Engineer: The site on this Bradyrhizobium ketopantoate reductase C-terminal domain-containing protein is largely helical, with aromatic and aliphatic side chains beside charged ones. How does a nanobody cover the greasy parts without stranding the charges?

The target is: HLQPMQSLGFGERAGGLSDRVRAIAETFSAINGANASEHVMQDMWEKWVFLASLAASTSLMRTSVGNILAAPGGKDFLLGILDECSAIAADAGHAPGGPFFQRTRGLLTTEGSPMTASMFRDIKAGLPVEADHVIGDLIVRADAAKIPVPKLRTAYTHLKAYEKQRQA

The starting nanobody is: QVQLQESGGGLVQAGGSLRLSCAASGSLFFLYTMGWYRQAPGKLRELVAAISPSGGTEYADSVKGRFTISRDNAKNTVYLQMNSLKAEDTAVYYCNANFEFGGRRENYWGQGTQVTVSS

Co-folded model of the target and the binder:
């Protein structure tokens, strides 16, 4: 149990409303009207975009944001993953808001950043990972919408290969 | 790990105003739902107001129209503007940061700041 980022990288399928997330949104809607449920969905999609971008990039590259940035093409890679995840969110009607997007870009382009996803840290420790919930479900949505996501797909393939390696 | 520090509490006359602030540590503040809770002696802690990352707000019925929650993501700070204060608003006010994704929940609490409303 290492970092706040580990506590962010879990879960049920965030691309569709889980029963639990839907129940929370319905409760807020009853108290605050329909606008509260739209904020819950937007907040969920923005979280998903951030978490998937961080998980895919740092798990594929097996290092921190800062080390990726220092590598040739690293910035374009990080921002390309973010753009792929953002395009999926936009197709779902929840394009990341401008302030959120700029903050996320800033975090993913901070020189020397030690930031890693809990998924990468789990891989490093030889532990099971939840690639299908965070990354796989995004790819299912991208395929249904015919959105090209080559960087995200490469990261997913790497994660699934890791899962096979673990079973060996 | 998020650390929260409240400020701005104090003694105020009924009908007066007070503004609470809560400074949060960490680079991920922009992902958290921020909230203010309060607890009067002998009572359970209750939600006062919450604000989501995208700005959706929720208020307890007892404070609607009098209190306003806001956030400044650049400063990692959440505010509670309290107007038309009443004696029943007297309580310790706690800042809360909540993150929820995929069934995993994180909750962080500040140490609280006392608000006392005199008649």
């Amino acid at each position: 149990h290492l970092q706040p980022m580990q506590s962010l990288g879990f879960g049920e399928r965030a691309g569709g409303l889980s029963d639990r997330v839907r129940a929370i949104a319905e409760t807020f809607s009853a108290i605050n009207g329909a606008n509260a449920s739209e904020h819950v969905m937007q907040d969920m999609w923005e979280k998903w975009v951030f978490l998937a971008s961080l998980a895919a990039s740092t798990s594929l590259m097996r290092t921190s944001v800062g080390n990726i940035l220092a590598a040739p093409g690293g910035k374009d890679f990080l921002l390309g993953i973010l753009d792929e995840c953002s395009a999926i969110a936009a197709d779902a009607g929840h394009a990341p808001g401008g302030p959120f997007f700029q903050r996320t870009r800033g975090l993913l382009t901070t020189e020397g950043s030690p930031m890693t996803a809990s998924m990468f840290r789990d891989i490093k420790a030889g532990l099971p990972v939840e690639a299908d919930h965070v990354i796989g479900d995004l790819i299912v949505r991208a395929d249904a919408a015919k959105i090209p996501v080559p960087k995200l797909r490469t990261a997913y393939t790497h994660l699934k290969a890791y899962e096979k390696q673990r079973q060996a | 790990q998020v650390q929260l520090q409240e400020s701005g509490g104090g003694l105020v006359q009924a009908g007066g105003s007070l503004r609470l602030s809560c400074a949060a540590s960490g680079s991920l503040f922009f992902l958290y739902t921020m909230g203010w809770y309060r607890q009067a002696p002998g009572k359970l802690r209750e939600l006062v107001a919450a604000i989501s990352p995208s700005g959706g707000t929720e208020y307890a019925d007892s404070v609607k129209g009098r209190f306003t929650i806001s956030r400044d993501n650049a400063k990692n700070t959440v505010y509670l503007q309290m107007n038309s204060l009443k004696a029943e608003d007297t309580a310790v006010y706690y800042c809360n940061a909540n993150f929820e994704f995929g069934g995993r929940r994180e909750n962080y609490w500040g140490q609280g700041t006392q608000v006392t409303v005199s008649s």

Analyst: It needs nonpolar contact and polar partners, each in the right place. All structures and changes in binding here are computed, not measured. Numbering is sequential along each chain, with no antibody scheme. Replacements are always in the binder, and the residues they touch are the target's.

Engineer: First come F30→L, S54→G and Y59→W. In CDR1, F30 lies against target F50, F100, R103 and L107. In CDR2, S54 hydrogen-bonds to H39 and D43, while Y59 has no steady partner.

Analyst: Computed binding goes down sharply, and no reliable placement emerges. Losing a ring and a hydroxyl may weaken separate anchors. The start remains the working design.

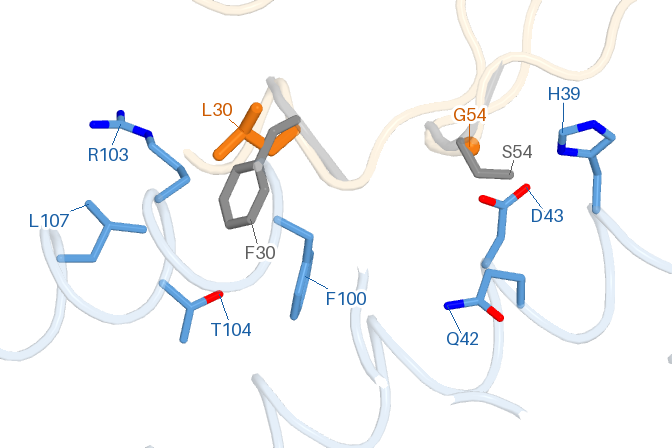
F30→L and S54→G, overlaid on the earlier pose near target F100 and D43, with old side chains gray, new ones orange and target residues blue. Here and below, any dashes link polar atoms that lie close in one sampled model; only those that persist from model to model count as bonds in the text.

Engineer: What about S54→N, at that H39 and D43 contact, with F99→S in CDR3, where the ring meets target K47 and L51?

Analyst: The pair is predicted to be very damaging, leaving the binding mode uncertain. Serine probably cannot replace the ring's nonpolar surface, and asparagine may fit poorly.

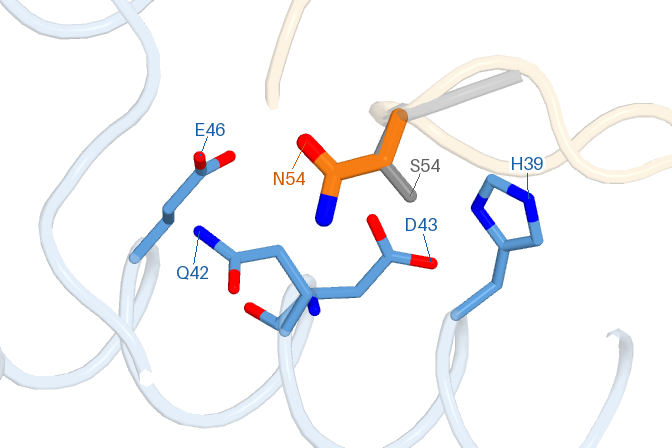
S54→N, overlaid on the earlier pose near target H39 and D43.

Engineer: Next are L28→V, F30→L and S52→T. L28 and F30 share target F50, and S52 hydrogen-bonds to D43.

Analyst: Computed binding falls steeply, with no dependable complex. Shortening neighboring CDR1 side chains may uncover the aromatic patch.

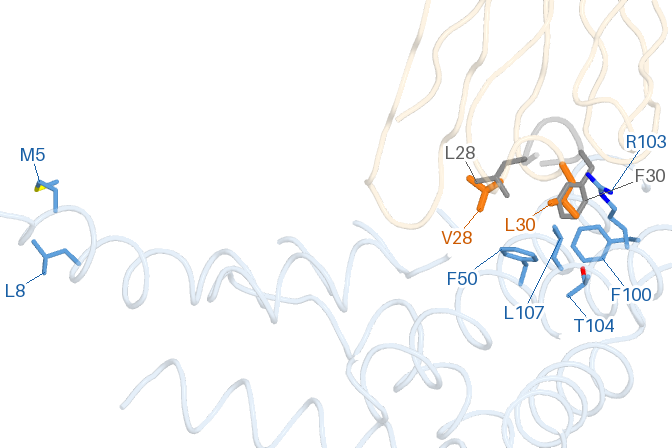
F30→L and L28→V near target F50 and F100.

Engineer: And G102→L with R104→K, in CDR3? G102 grazes target F10 and G11, and R104 has no lasting contact.

Analyst: This step is predicted to be advantageous and becomes the working design. L102 rests against target H133 and V134, while K104 brushes S118. The added nonpolar contact is the likelier cause, though neither replacement is isolated.

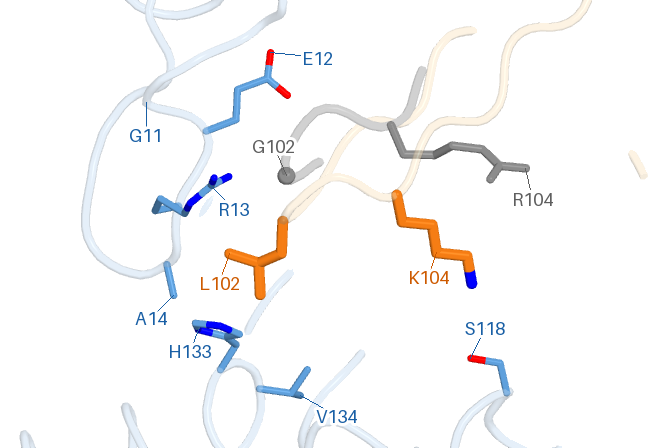
G102→L and R104→K near target H133, V134 and S118.

Engineer: Suppose L102→G and K104→R undo those contacts, alongside T33→S at a CDR1 position with no steady partner?

Analyst: Computed binding drops far, and the placement becomes unreliable. Only T33→S separates this variant from the start, so threonine may help in a way its contacts don't explain.

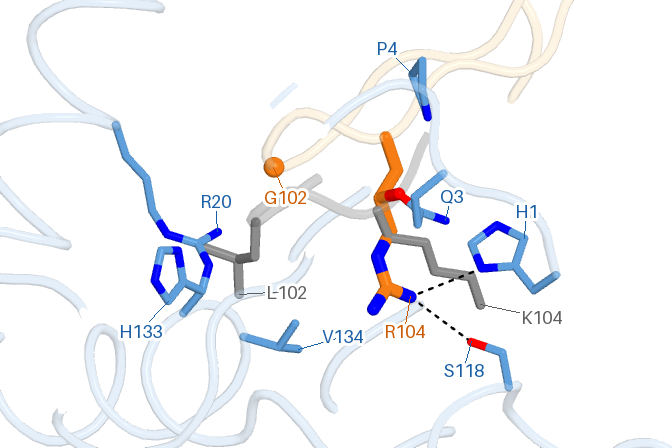
L102→G and K104→R, with target S118, H133 and V134.

Engineer: Now L31→V, P53→N and F101→L. L31 touches target F50 and F100, P53 touches D43, and F101 touches W48 and L51.

Analyst: Computed binding goes up, and all three are carried forward. V31 keeps the same partners, and L101 adds K47. N53 hydrogen-bonds to E46, K47 and the D43 backbone, and reaches F100. The binder shifts, losing the bonds from S54 and G56 to target H39. An amide both donates and accepts hydrogen bonds, which plausibly suits these mixed charges.

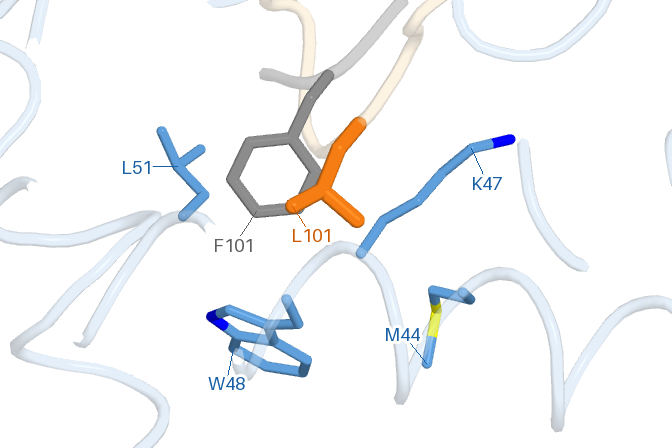
F101→L near target K47, W48 and L51.

Engineer: What of S27→G, F30→N and F99→L? S27 skims target L107 and M115, F30 spans F50, F100, R103, T104 and L107, and F99 lies along K47.

Analyst: A heavily damaging combination, by prediction. G27 loses contact, and L99 meets K47 and L51. N30 hydrogen-bonds to T104 but gives up F50 and R103, while binder N53 loses its bonds to K47 and the D43 backbone. The new polar contact probably cannot repay those losses.

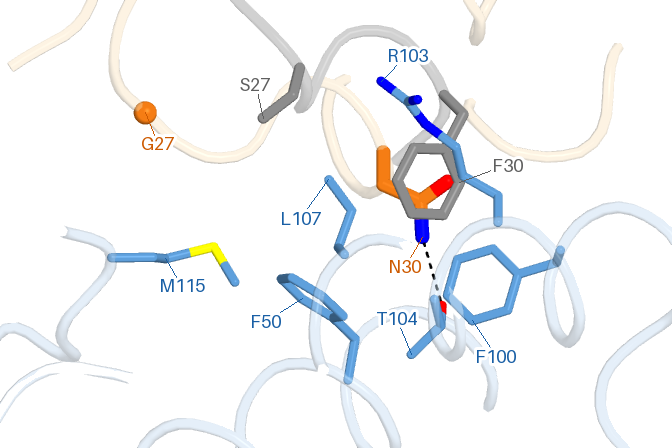
F30→N and S27→G near target F100, T104 and L107.

Engineer: Then F30→L, in the same patch, with N98→H, where the asparagine just reaches target K47?

Analyst: Computed binding goes down a long way. L30 retains only F100 and R103, H98 finds no steady partner, and binder N53 slips from K47 and F100. Leucine seems too small to span the patch.

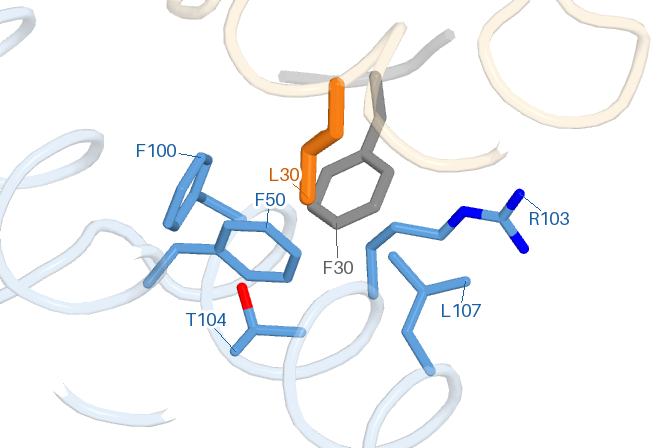
F30→L near target F50, F100 and L107.

Engineer: How about N53→P and L101→F? N53 bonds to target D43, E46 and K47, and L101 touches K47, W48 and L51.

Analyst: Reverting them is predicted to be strongly damaging. F101 adds L17 and M44, and the H39 bonds return, but P53 merely touches D43. The asparagine's network appears worth more than those gains.

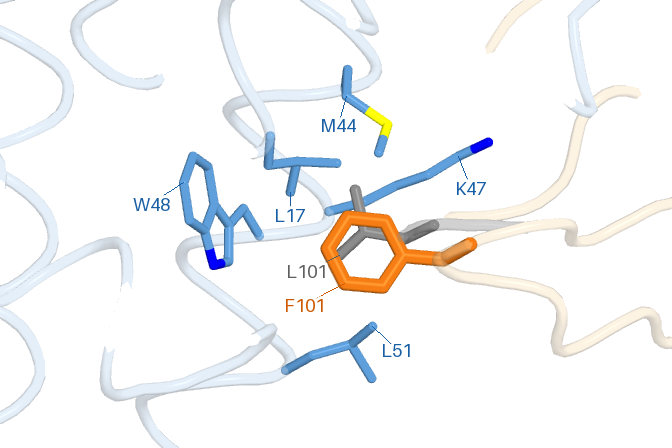
L101→F near target L17, M44 and W48.

Engineer: Consider V31→R, N53→L and K104→Q. V31 sits against target F50 and F100, N53 holds its polar network, and K104 grazes R13.

Analyst: Computed binding plunges, with no trustworthy arrangement. Plausibly, this puts a charge in the greasy patch and grease among the charges.

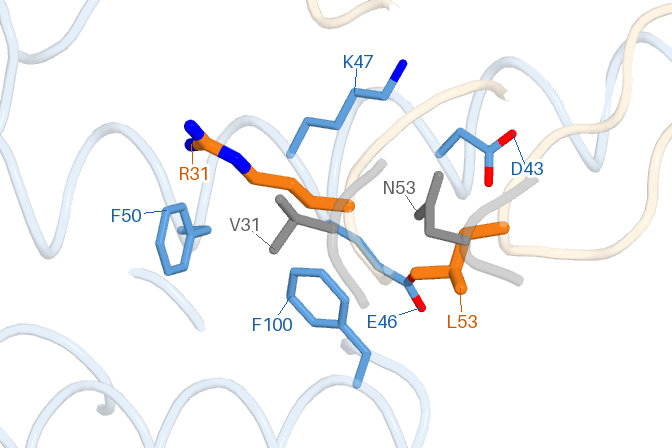
N53→L and V31→R, with target D43, K47 and F50.

Engineer: Next, S27→V, V31→I and F99→Y. The old residues touch, respectively, target L107 and M115 lightly, F50 and F100, and K47.

Analyst: These are predicted to be damaging. The nanobody docks differently, with V27 on M44, I31 on K47, W48 and L51, and Y99 bonded to the K47 backbone. That rearrangement obscures any single cause.

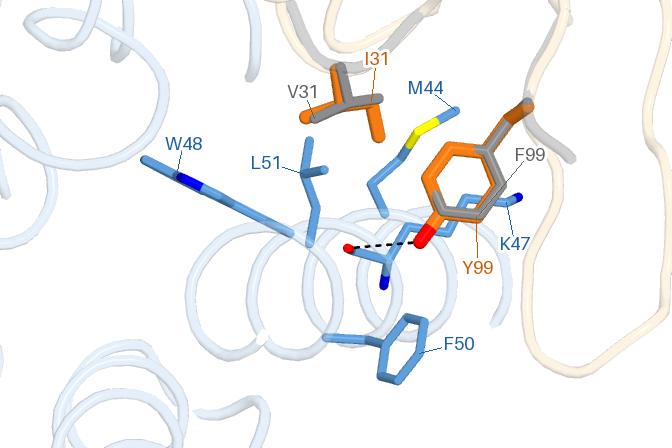
V31→I and F99→Y near target K47 and W48, with the old binder overlaid on the new pose.

Engineer: And N53→I, at the D43, E46 and K47 network, with E58→R, where the glutamate has no regular partner?

Analyst: The result is a large fall in computed binding. I53 still touches D43, K47 and F100 but makes no hydrogen bonds, and R58 only brushes P4. Filling the space seems insufficient without the polar group.

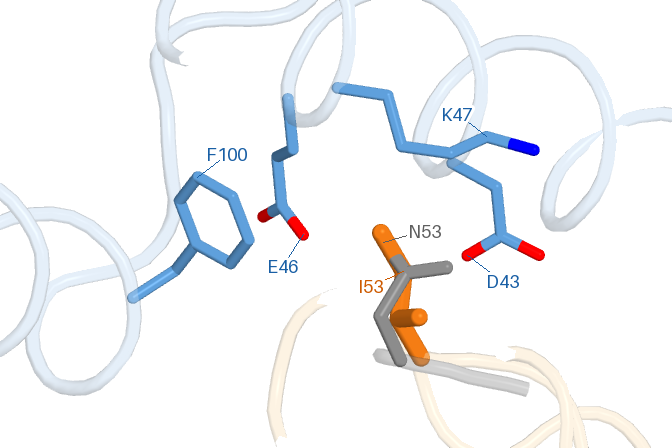
N53→I near target D43, E46 and K47.

Engineer: What about A50→W, S54→E and E100→S? Binder A50 has no steady contact, S54 touches target Q42 and bonds to D43, and binder E100 grazes K47.

Analyst: They are predicted to be severely damaging. W50 reaches target F28 and S100 still grazes K47, but E54 sits near E46, and positions 52 to 54 lose their bonds to D43. Repulsion between acids is a likely contributor.

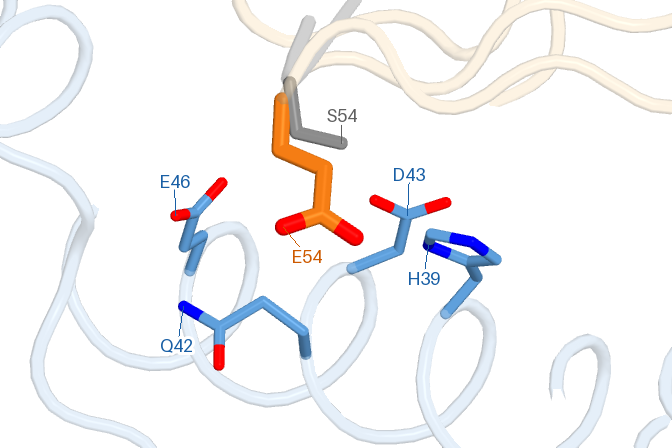
S54→E near target D43 and E46.

Engineer: Now F30→Y and L102→I. F30 covers the patch from target F50 to L107, and L102 currently meets W48 and H133.

Analyst: Computed binding goes up, making this the working design. Y30 leaves F50 but keeps F100, R103 and L107, and hydrogen-bonds to T104's side chain and backbone. I102 adds V134. Tyrosine offers a hydroxyl without sacrificing the ring, though either replacement could supply the gain.

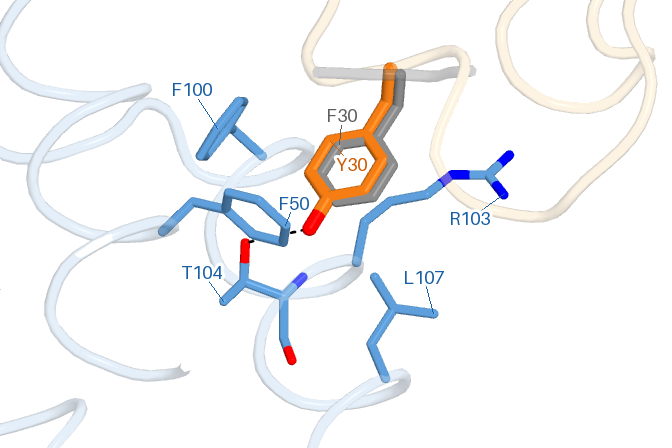
F30→Y near target F100, T104 and L107.

Engineer: Then Y30→M, at that T104 contact, with G103→W, where the glycine has no steady partner?

Analyst: Prediction marks this as very damaging. M30 stays in the patch without hydrogen bonds. W103 reaches W48, H133 and V134, but binder L101 loses K47 and W48, and N53 loses its K47 bond. The bulky ring may displace useful contacts.

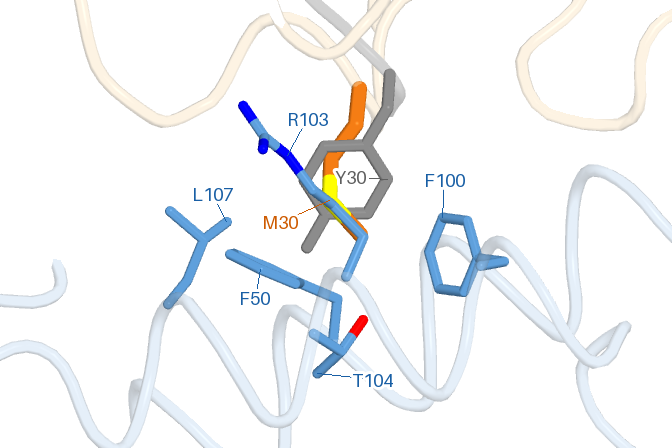
Y30→M near target F100, T104 and L107.

Engineer: How do N53→Y and G56→I fare? N53 bonds to target D43, E46 and K47, and G56 skims H39.

Analyst: Computed binding goes down sharply, and no convincing complex forms. Added bulk may crowd CDR2 off the helix.

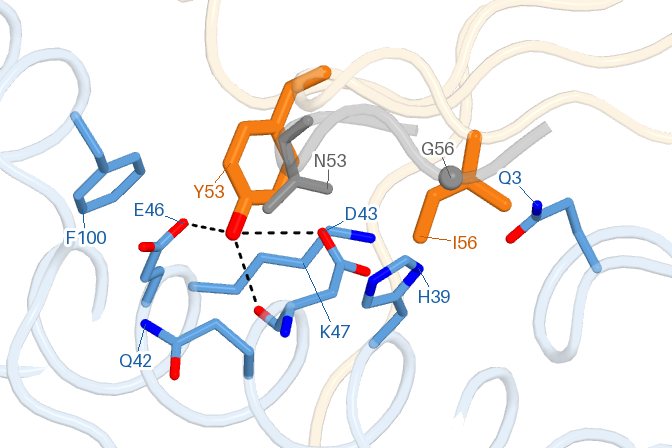
N53→Y and G56→I, with target H39, D43 and K47.

Engineer: And N53→E with S54→T, both at residues bonded to target D43?

Analyst: They are predicted to be highly damaging, with the placement unresolved. Glutamate would bring negative charge toward D43 and E46, probably outweighing any attraction to K47.

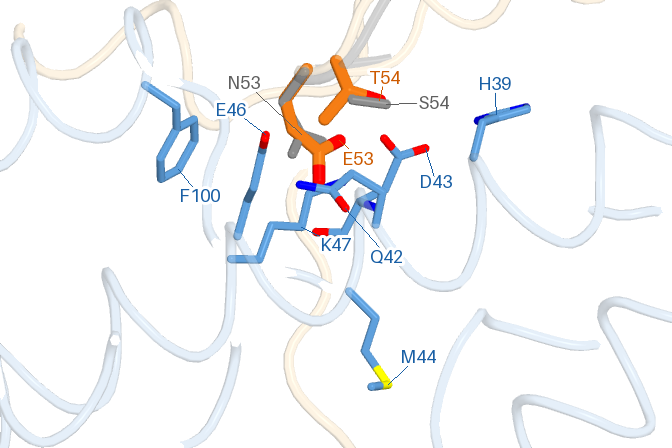
S54→T and N53→E, overlaid on the earlier pose near target D43 and E46.

Engineer: What about S54→N, by target Q42 and D43, with F99→D, where the ring lies along K47?

Analyst: Again computed binding falls steeply, without a credible placement. The lysine may be offering its hydrocarbon stem here more than its charge, although S54→N could also be responsible.

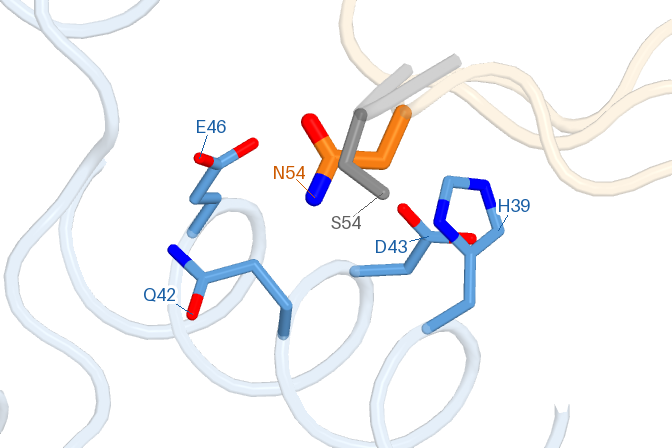
S54→N, with target Q42, D43 and E46.

Engineer: Which design comes out best overall?

Analyst: The one carrying F30→Y, L31→V, P53→N, F101→L, G102→I and R104→K. Its predicted binding is far better than the start's, and its interface is modelled with confidence.

Its sequence is: QVQLQESGGGLVQAGGSLRLSCAASGSLFYVYTMGWYRQAPGKLRELVAAISNSGGTEYADSVKGRFTISRDNAKNTVYLQMNSLKAEDTAVYYCNANFELIGKRENYWGQGTQVTVSS

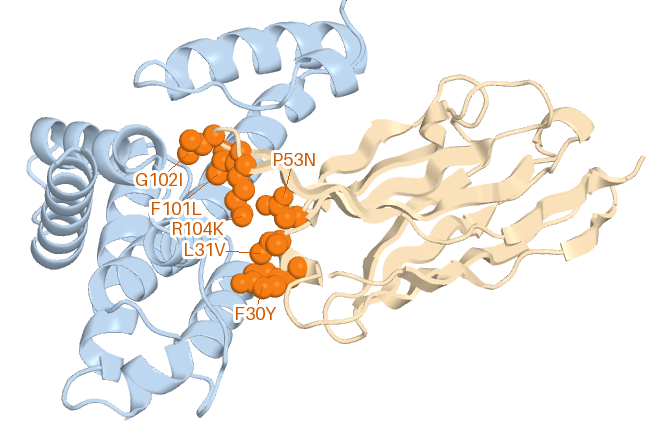
The final complex, with the target pale blue, the binder pale orange and side chains differing from the start as orange spheres.

Engineer: So what does this target want?

Analyst: The predictions favor an aromatic ring at binder position 30, with tyrosine covering target F100, R103 and L107 and bonding to T104, while L28 and V31 cover F50. They favor small, neutral hydrogen-bonding residues in CDR2: S52, N53 and S54 around target D43, with N53 also bridging E46 and K47. In CDR3, they favor F99 along target K47, and aliphatic L101 and I102 across W48, L51, H133 and V134. Binder T33 and K104 add bonds to K47 and S118.

They disfavor losing the ring at 30, nonpolar or bulky residues at 53, acids at 53 or 54, and small polar residues at 99. Since the replacements come in groups, each single-position preference remains an inference.